# Side chains at the interface of a minibinder and ribosomal protein uS3

The target is uS3, a protein of the small ribosomal subunit, from Alkaliphilus oremlandii. Its binding site combines hydrophobic patches, a glycine-rich stretch, and several lysines and arginines.

Target sequence: MGQKVNPHGLRVGIIKDWDTKWYANKRDFGDLLVEDNEIRKFVKKKLFLSGVSRIEIERAANNKVKVNVHTAKPGMVIGKGGQGVEDLRKDIEKISKKNVAVNVIEVKRPETDAQLVAENVAFQLERRVSFRRAMKQVMQRAMKSGAKGIKVATSGRLGGAEMARTEGYSQGNVPLQTLRADINYGFAEADTTYGKLGIKVWIYKGEVLPTKGRVASNNEEVVGNVEKNTRGKKREAK

Starting sequence of the 64-residue minibinder: SIFREFLEDFLKKMGPDDDPEVIRMARRALEMVRSGEDPDNEEFDDLYEEFEDKFDEYYLESYQ

A model of the two together, with the target as the first chain:
């Protein structure tokens, strides 16, 4: 009885389509979710030094999968003559066994991308930079790059302490309760000799407003694209 | 060690047509990594960041 209370409303909200389309997609969801997770883990690991903010996976008919990689360093992902992004596409095809296309999307201000900031702090902590220094450094860079506010919290055995605790800093305004606030959130873990540390980052960049300063209002410009060449020769009539 | 692996692979793929400044920066960064004394070396971090920016800009512009 309880599971019937909200199945319609919840599924309608997710799909925005007819219930029968959502129900059919639900039968395949488990396998596709596992595959998506494998793709995300692989891409995140392979492109670690390039900085991956977000990985969007779109699926279409004909076993087509489009992977949008948001990165701080698109040139490093693309590589010499585009070989890097082509290798990535082929590697993802090995995981998915589907027709893969890859879009590379530049993160224009990585210093204000909360996921990249969290990963930067985690990386510094793994290199034994003081957690206070690492946190303050990234906060200063975010504010310099135009963030209106930033909050950083690190949890675990900070500085090797015996007991776990959380230490956090805030600078500027982070209006977590405002619906129109553009609050960017990121989380990363640092593997230290004392155990794992968790890093949470919240960055406020401003309210989400109608685009009028940017010509296209397209915030996610693709700067690299590769897909399997399937032009194949046309079959001649006999 | 992740830097060393990346820099070694990067340099292995370089040829005479590639930007010699980027190659020099990568070689210097690799030399610093191989000396291995200080993983928190601010000089290395600055050098690697500059290398990364030039490499990234070069391949993005040449691709487009």
């Amino acid at each position: 009885m309880g599971q019937k209370v909200n199945p319609h409303g919840l599924r309608v909200g997710i799909i925005k389509d007819w219930d029968t389309k959502w129900y059919a997609n639900k039968r395949d969801f488990g396998d596709l979710l596992v595959e998506d997770n494998e793709i995300r883990k692989f891409v995140k690991k392979k492109l670690f030094l390039s900085g991956v903010s977000r990985i969007e996976i779109e699926r279409a008919a004909n076993n087509k999968v489009k992977v949008n990689v948001h990165t701080a360093k698109p040139g490093m992902v693309i590589g010499k003559g585009g070989q890097g992004v082509e290798d990535l596409r082929k590697d993802i095809e090995k995981i998915s066994k589907k027709n893969v296309a890859v879009n590379v999307i530049e993160v224009k201000r990585p210093e204000t991308d909360a996921q990249l900031v969290a990963e930067n702090v985690a990386f510094q902590l793994e290199r034994r930079v003081s957690f206070r220094r690492a946190m303050k450094q990234v906060m200063q860079r975010a504010m310099k790059s135009g963030a209106k506010g930033i909050k950083v919290a690190t949890s675990g055995r900070l500085g090797g302490a015996e007991m776990a605790r959380t230490e956090g800093y805030s600078q500027g305004n982070v209006p977590l309760q405002t619906l129109r606030a553009d609050i960017n959130y990121g989380f990363a873990e640092a593997d230290t000799t004392y155990g794992k540390l968790g890093i949470k980052v919240w960055i406020y960049k401003g309210e989400v407003l109608p685009t009028k300063g940017r010509v296209a209002s397209n915030n996610e410009e693709v700067v690299g694209n590769v897909e399997k060449n399937t032009r194949g020769k046309k079959r001649e009539a006999k | 060690s992740i830097f060393r692996e990346f820099l070694e692979d990067f340099l292995k793929k370089m040829g005479p047509d590639d930007d010699p400044e980027v190659i020099r920066m990568a070689r210097r960064a690799l030399e610093m990594v191989r000396s291995g004394e200080d993983p928190d070396n601010e000089e290395f971090d600055d050098l690697y960041e500059e290398f990364e920016d030039k490499f990234d800009e070069y391949y993005l512009e040449s691709y487009q």

In the starting complex, helix 1 of the binder lies against target Phe48, Leu49, Met76 and Phe123. Helix 3 follows the target from Lys73 to Gly82, and binder aspartates pair with target Lys73, Lys80 and Arg127.

All structures and binding outcomes here come from computation, not measurement. Each mutant is compared with the parent sequence, meaning the best design up to that point, and every substitution is in the binder.

## 1. Alanine in place of Phe6, leucine in place of Glu52, phenylalanine in place of Tyr59

The predicted verdict on this mutant is an equivalent binder, so the parent sequence stays. Ala6 still touches target Leu49 but no longer reaches Met76. Leu52 keeps the glutamate's contacts with target Lys73 and Met76 and adds Leu49, while Phe59 has the same neighbours as the tyrosine. A neutral total can hide effects that cancel.

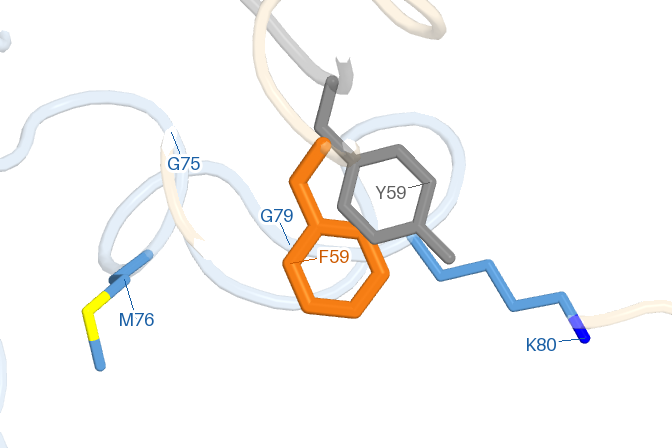
Phenylalanine (orange) in place of Tyr59 (gray), with target Gly75, Met76, Gly79 and Lys80 in blue. Dashes in these pictures mark polar contacts in a single prediction; some don't hold up in repeat predictions, and the text doesn't count them.

## 2. Alanine in place of Phe6, glutamine in place of Pro39, leucine in place of Glu52

Predicted binding moves sharply upward, and all three substitutions are carried forward. Pro39, in a binder loop, only grazes target Arg127, whereas glutamine lies against Arg127 and Arg128 and hydrogen-bonds to the latter. Binder Asp40 gains a backbone hydrogen bond to Arg127. Ala6 now meets target Phe48 and Leu49, and Leu52 meets Leu49 and Met76.

Removing proline may free the loop to fit the arginines, although no single substitution is isolated here.

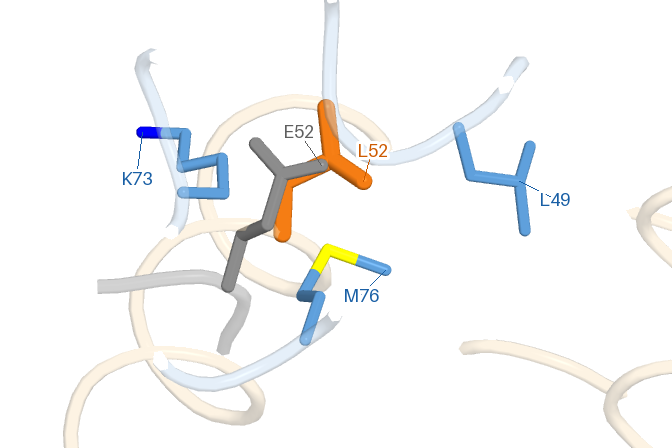
Leucine in place of Glu52, with target Leu49, Lys73 and Met76.

## 3. Leucine in place of Phe3

This substitution gives a gain in predicted affinity and joins the parent sequence. In helix 1, Phe3 contacts target Phe48, Leu49 and Phe123; leucine keeps Phe48 and Phe123. Elsewhere, binder Glu5 forms a salt bridge with target Lys45, and binder Phe51 reaches Leu49. The smaller hydrophobic side chain may let the helices settle more comfortably.

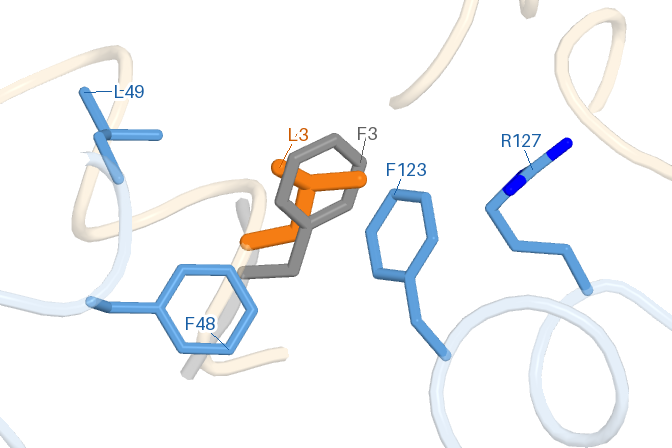
Leucine in place of Phe3, with target Phe48, Leu49, Phe123 and Arg127.

## 4. Phenylalanine in place of Tyr59

In the model, this mutant seems to bind more strongly than the parent sequence, which it replaces. The helix 3 tyrosine touches target Gly79 and Lys80. Phenylalanine adds Gly75 and Met76, and binder Phe10 also reaches Met76. Without its hydroxyl, the ring probably suits this largely nonpolar surface better. Mutant 1 includes the same substitution with no net benefit, so context matters.

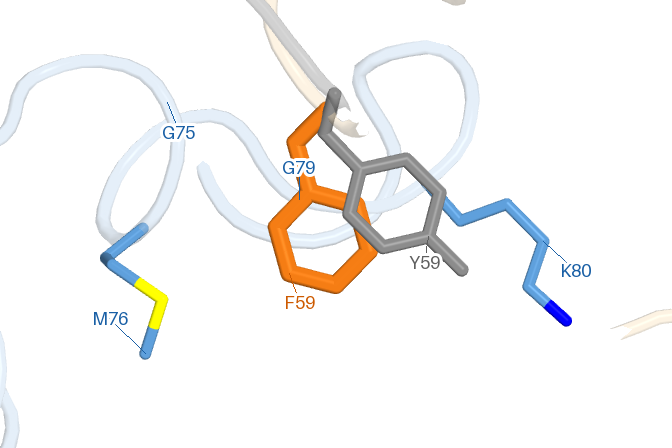
Phenylalanine in place of Tyr59, with target Gly75, Met76, Gly79 and Lys80.

## 5. Tyrosine in place of Gln39

The computed verdict is an equivalent binder, and glutamine stays. Glutamine contacts target Arg127 and Arg128, but tyrosine contacts only Arg127. Binder Asp40 loses its bonds to target Arg127 and Arg133, while binder Glu37 gains a salt bridge with Arg128. The loop appears to trade one set of polar contacts for another.

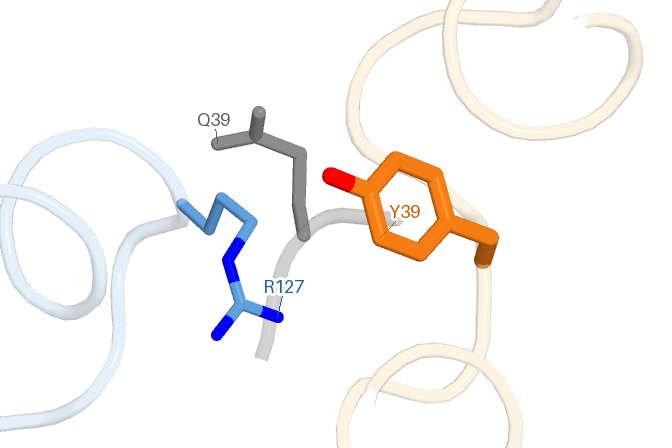
Tyrosine in place of Gln39 beside target Arg127, with the old binder laid onto the new pose.

## 6. Tryptophan in place of both Glu49 and Leu52, aspartate in place of Tyr63

The direction of predicted binding is steeply downward, and the mutant is set aside. All three positions lie in helix 3. Glu49 only skims target Lys73, whereas Trp49 rests on Arg141. Leu52 touches target Leu49 and Lys73, and Trp52 extends to Ala72 and Pro110. Asp63, however, gives up the tyrosine's hold on target Ile78, Gly82 and Gly224.

Either that loss or the added bulk could be responsible. New contacts alone do not make a better interface.

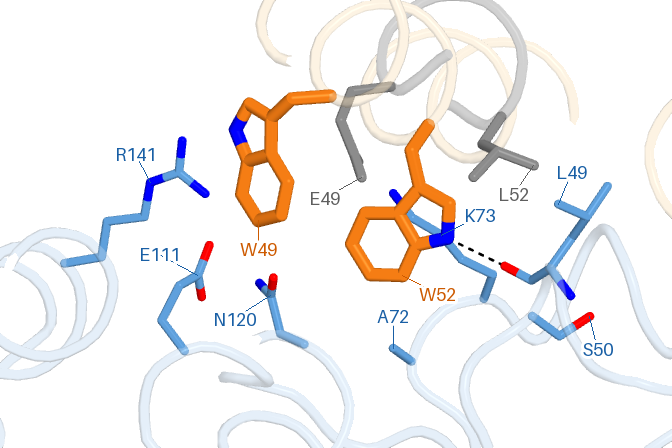
Tryptophan in place of Leu52 and Glu49, with target residues including Leu49, Ala72, Lys73 and Arg141.

## 7. Tyrosine in place of Leu7

The result is a large loss of predicted affinity, so leucine remains. Leu7, in helix 1, scarcely reaches target Leu49, and tyrosine finds no stable partner on the target. Binder Leu3 and Ala6 lose target Phe48, and binder Phe10 loses Leu49. The polar hydroxyl may be hard to accommodate here, though the contacts do not establish the cause.

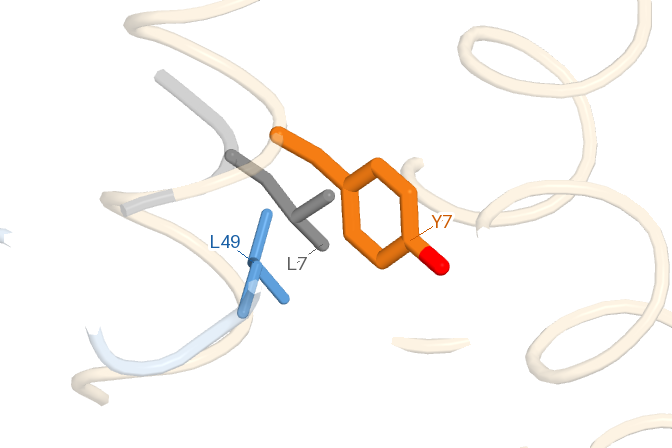
Tyrosine in place of Leu7, with target Leu49.

## 8. Leucine in place of Gln39

This mutant is expected to bind about as strongly as the parent sequence and is not adopted. Leucine gives up target Arg128 but stays against Arg127 and hydrogen-bonds to it through the backbone, while binder Asp40 loses its own backbone bond there. The glutamine amide therefore looks dispensable.

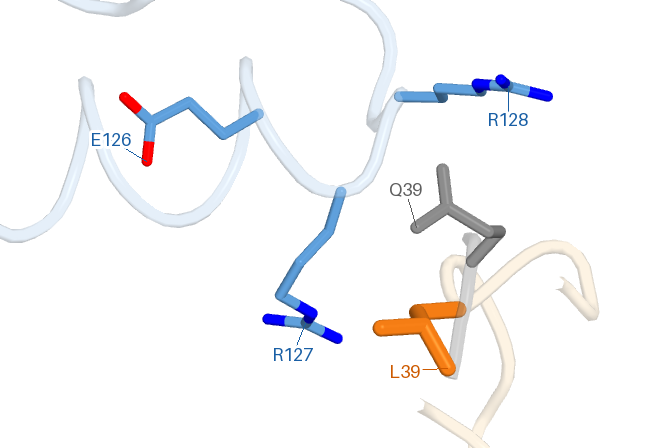
Leucine in place of Gln39, with target Glu126, Arg127 and Arg128.

## 9. Lysine in place of Asp38

The prediction is an impaired binder, and aspartate is retained. Both loop residues make a backbone hydrogen bond to target Arg127, and lysine also lies against it. Charge is a likely explanation, since a positive side chain replaces a negative one beside an arginine. Binder Phe10 also loses contact with target Leu49.

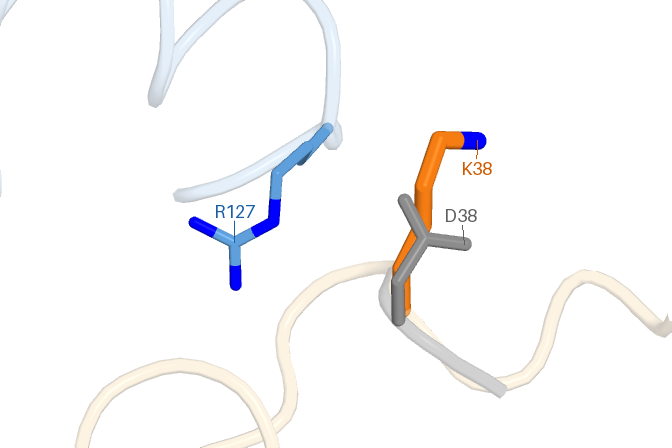
Lysine in place of Asp38, with target Arg127.

## 10. Leucine in place of Ile2, tyrosine in place of Gln39, aspartate in place of Leu52

Computed binding falls a long way, and the parent sequence stands. In the parent, Ile2 touches target Phe48, Gln39 touches Arg127 and Arg128, and Leu52 touches Leu49 and Lys73. The mutant cannot be placed reliably on the target, so there are no new contacts to read.

Tyr39 alone is neutral in mutant 5, which shifts suspicion to the other two substitutions. A carboxylate beside target Leu49 seems more disruptive than an exchange of isomers at position 2, but neither is tested alone.

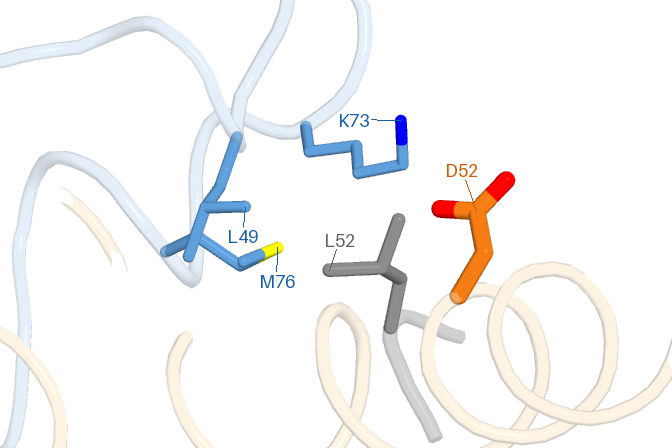
Aspartate in place of Leu52, with target Leu49, Lys73 and Met76.

## 11. Aspartate in place of Gln39

Predicted affinity is at parity, leaving the parent sequence unchanged. Aspartate forms a salt bridge with target Arg128 but lacks the glutamine's contact with Arg127. A salt bridge can be worth little overall, because both charges must shed some water to form it.

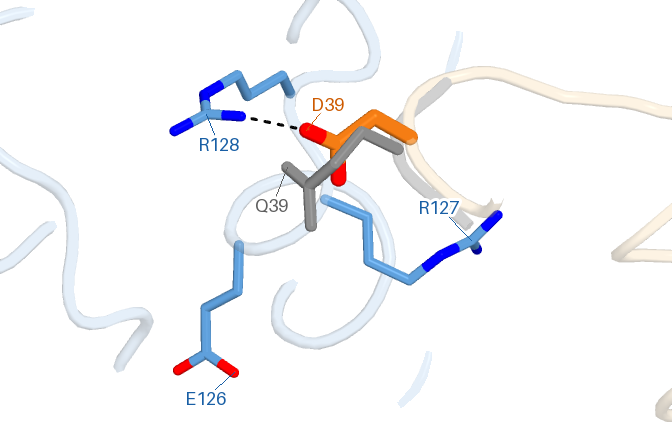
Aspartate in place of Gln39, with target Glu126, Arg127 and Arg128.

## 12. Glutamate in place of Gln39

As modelled, the mutant seems to bind about as well as the parent sequence, so glutamine again stays. The longer acid keeps contact with both target Arg127 and Arg128 and adds a salt bridge to Arg128. With amide, aromatic, aliphatic and acidic residues faring alike, the loop's backbone probably matters more than this side chain.

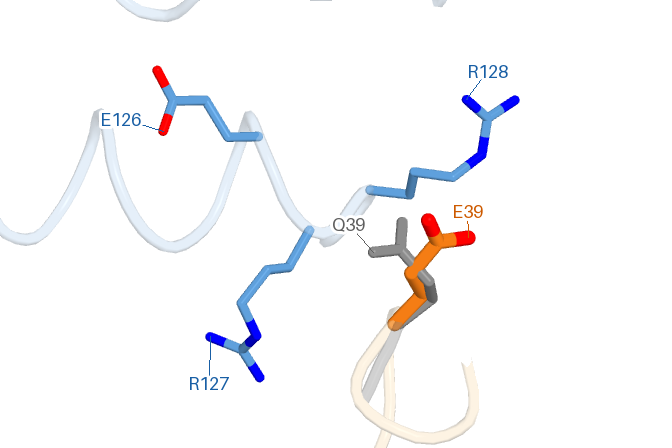
Glutamate in place of Gln39, with target Glu126, Arg127 and Arg128.

## 13. Serine in place of Tyr63

The modelled verdict is a weaker binder, and tyrosine is kept. Near the end of helix 3, the ring covers target Ile78, Gly82 and Gly224, whereas serine makes no lasting contact. Binder Asp18 also loses its salt bridge with target Lys80, and binder Phe10 leaves Leu49 and Met76. A large side chain appears to anchor this end of the helix, consistent with mutant 6.

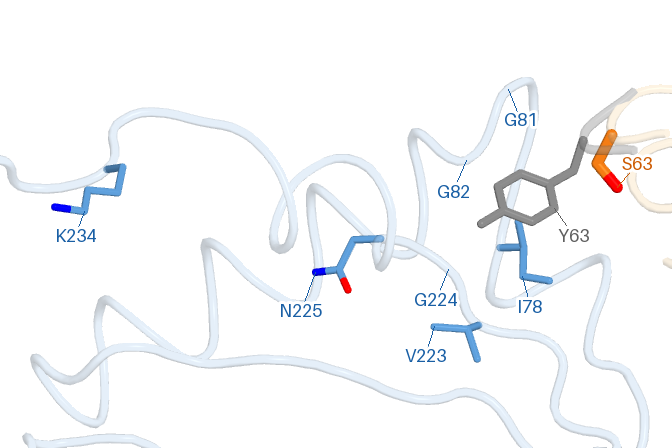
Serine in place of Tyr63, with target residues including Ile78, Gly81, Gly82, Val223 and Gly224.

## 14. Glutamine in place of Ser62

Predicted binding moves in neither direction, and serine stays. This helix 3 serine hydrogen-bonds to the backbone of target Gly81, while glutamine only brushes Lys80 and Gly81. Either the bond contributes little, or a new contact between binder Phe51 and target Leu49 offsets its loss.

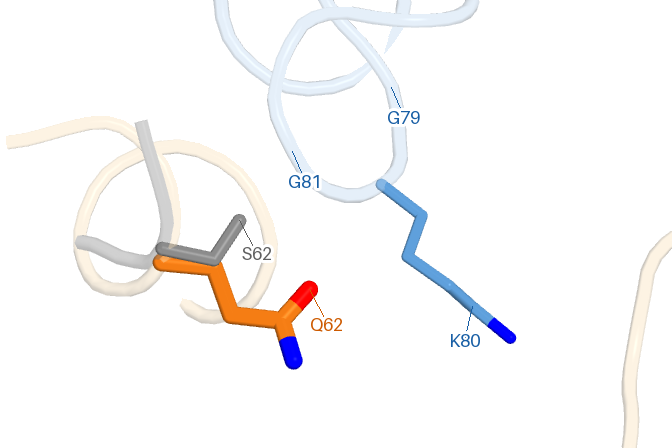
Glutamine in place of Ser62, with target Gly79, Lys80 and Gly81.

## 15. Alanine in place of Phe55

This substitution brings a gain in computed affinity and enters the parent sequence. The helix 3 phenylalanine makes only glancing contact with target Met76, whereas alanine sits against it. No other contacts change, so they explain little. Possibly the methyl group allows a close fit that the ring hinders.

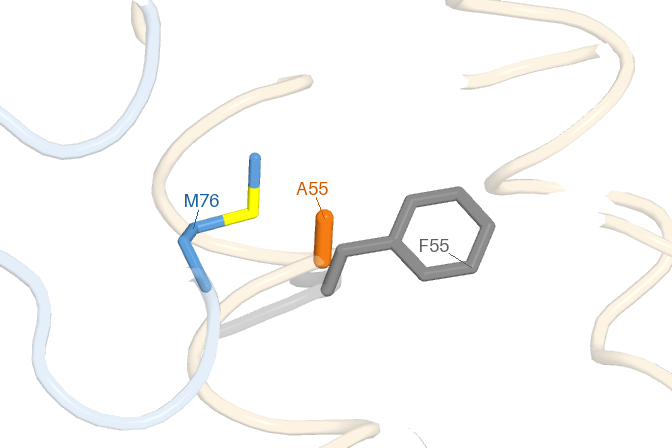
Alanine in place of Phe55, with target Met76.

## 16. Phenylalanine in place of Leu7

The mutant is predicted to bind about as strongly as the parent sequence, which keeps its leucine. The marginal contact with target Leu49 disappears, binder Leu3 and Ala6 lose target Phe48, and binder Phe10 loses Leu49.

These are the same losses as in mutant 7, so they cannot alone explain the tyrosine's large penalty. The hydroxyl remains a plausible cause, although the two parent sequences also differ at position 55.

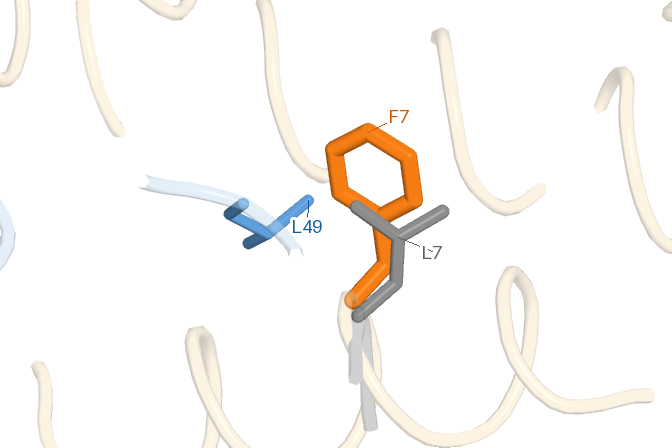
Phenylalanine in place of Leu7, with target Leu49.

## 17. Aspartate in place of Glu49

The predicted verdict is an equivalent binder, and glutamate remains. In this parent sequence, Glu49 of helix 3 forms a salt bridge with target Arg141, which the shorter aspartate hardly reaches. That pairing apparently adds little.

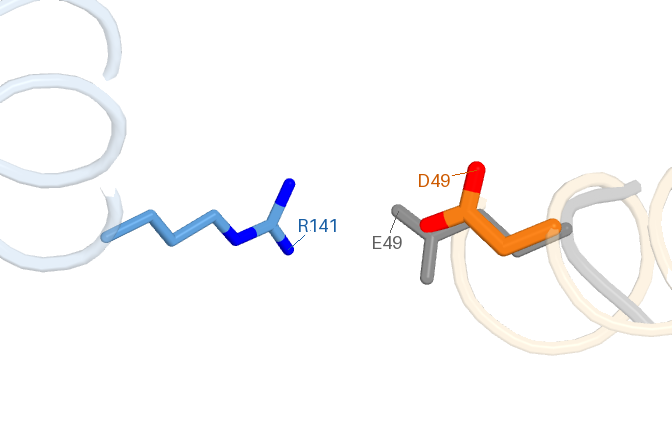
Aspartate in place of Glu49, with target Arg141.

## The best design

Mutant 15 is the best of the series, with predicted binding far better than that of the starting design. It carries leucine in place of Phe3, alanine in place of Phe6, glutamine in place of Pro39, leucine in place of Glu52, alanine in place of Phe55 and phenylalanine in place of Tyr59. Its interface is modelled with confidence.

Final sequence: SILREALEDFLKKMGPDDDPEVIRMARRALEMVRSGEDQDNEEFDDLYEEFLDKADEYFLESYQ

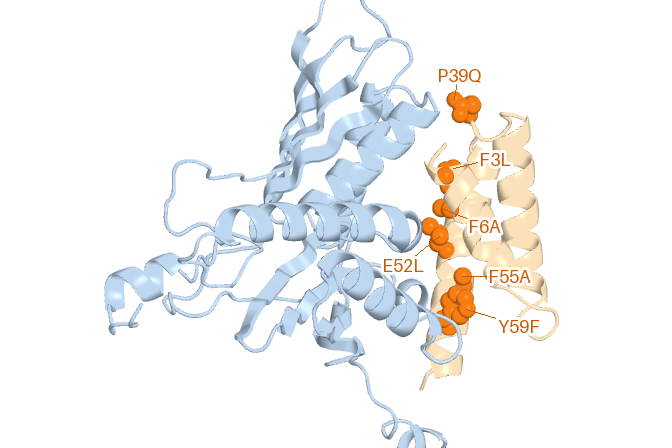
The whole final complex, with the target in pale blue, the binder in pale orange and the side chains that differ from the start as orange spheres.

## What this target wants from a binder

The predictions favor a hydrophobic face of moderate bulk against target Phe48, Leu49, Met76 and Phe123. Binder Ile2, Leu3, Ala6, Phe10, Tyr48, Leu52 and Ala55 supply it, and at positions 3 and 55 the smaller residue outperforms phenylalanine. Along the glycine-rich stretch they favor aromatic rings, with binder Phe59 over target Gly75, Met76 and Gly79, and binder Tyr63 against Ile78 and Gly82.

Around these patches, the favored design meets positive charge with acids. Binder Asp18, Asp40, Asp45 and Asp53 pair with target Lys80, Arg133, Arg127 and Lys73, respectively, and binder Asp56 hydrogen-bonds to the backbone of target Gly75 and Met76, though none of these acids is tested by substitution. Binder position 39 accepts varied side chains, and positions 49 and 62 tolerate aspartate and glutamine, respectively.

The predictions argue against tyrosine at binder position 7, lysine at 38 and a small polar residue at 63. Less certainly, because the evidence comes from combined substitutions, they also disfavor proline at 39 and aspartate or tryptophan at 52.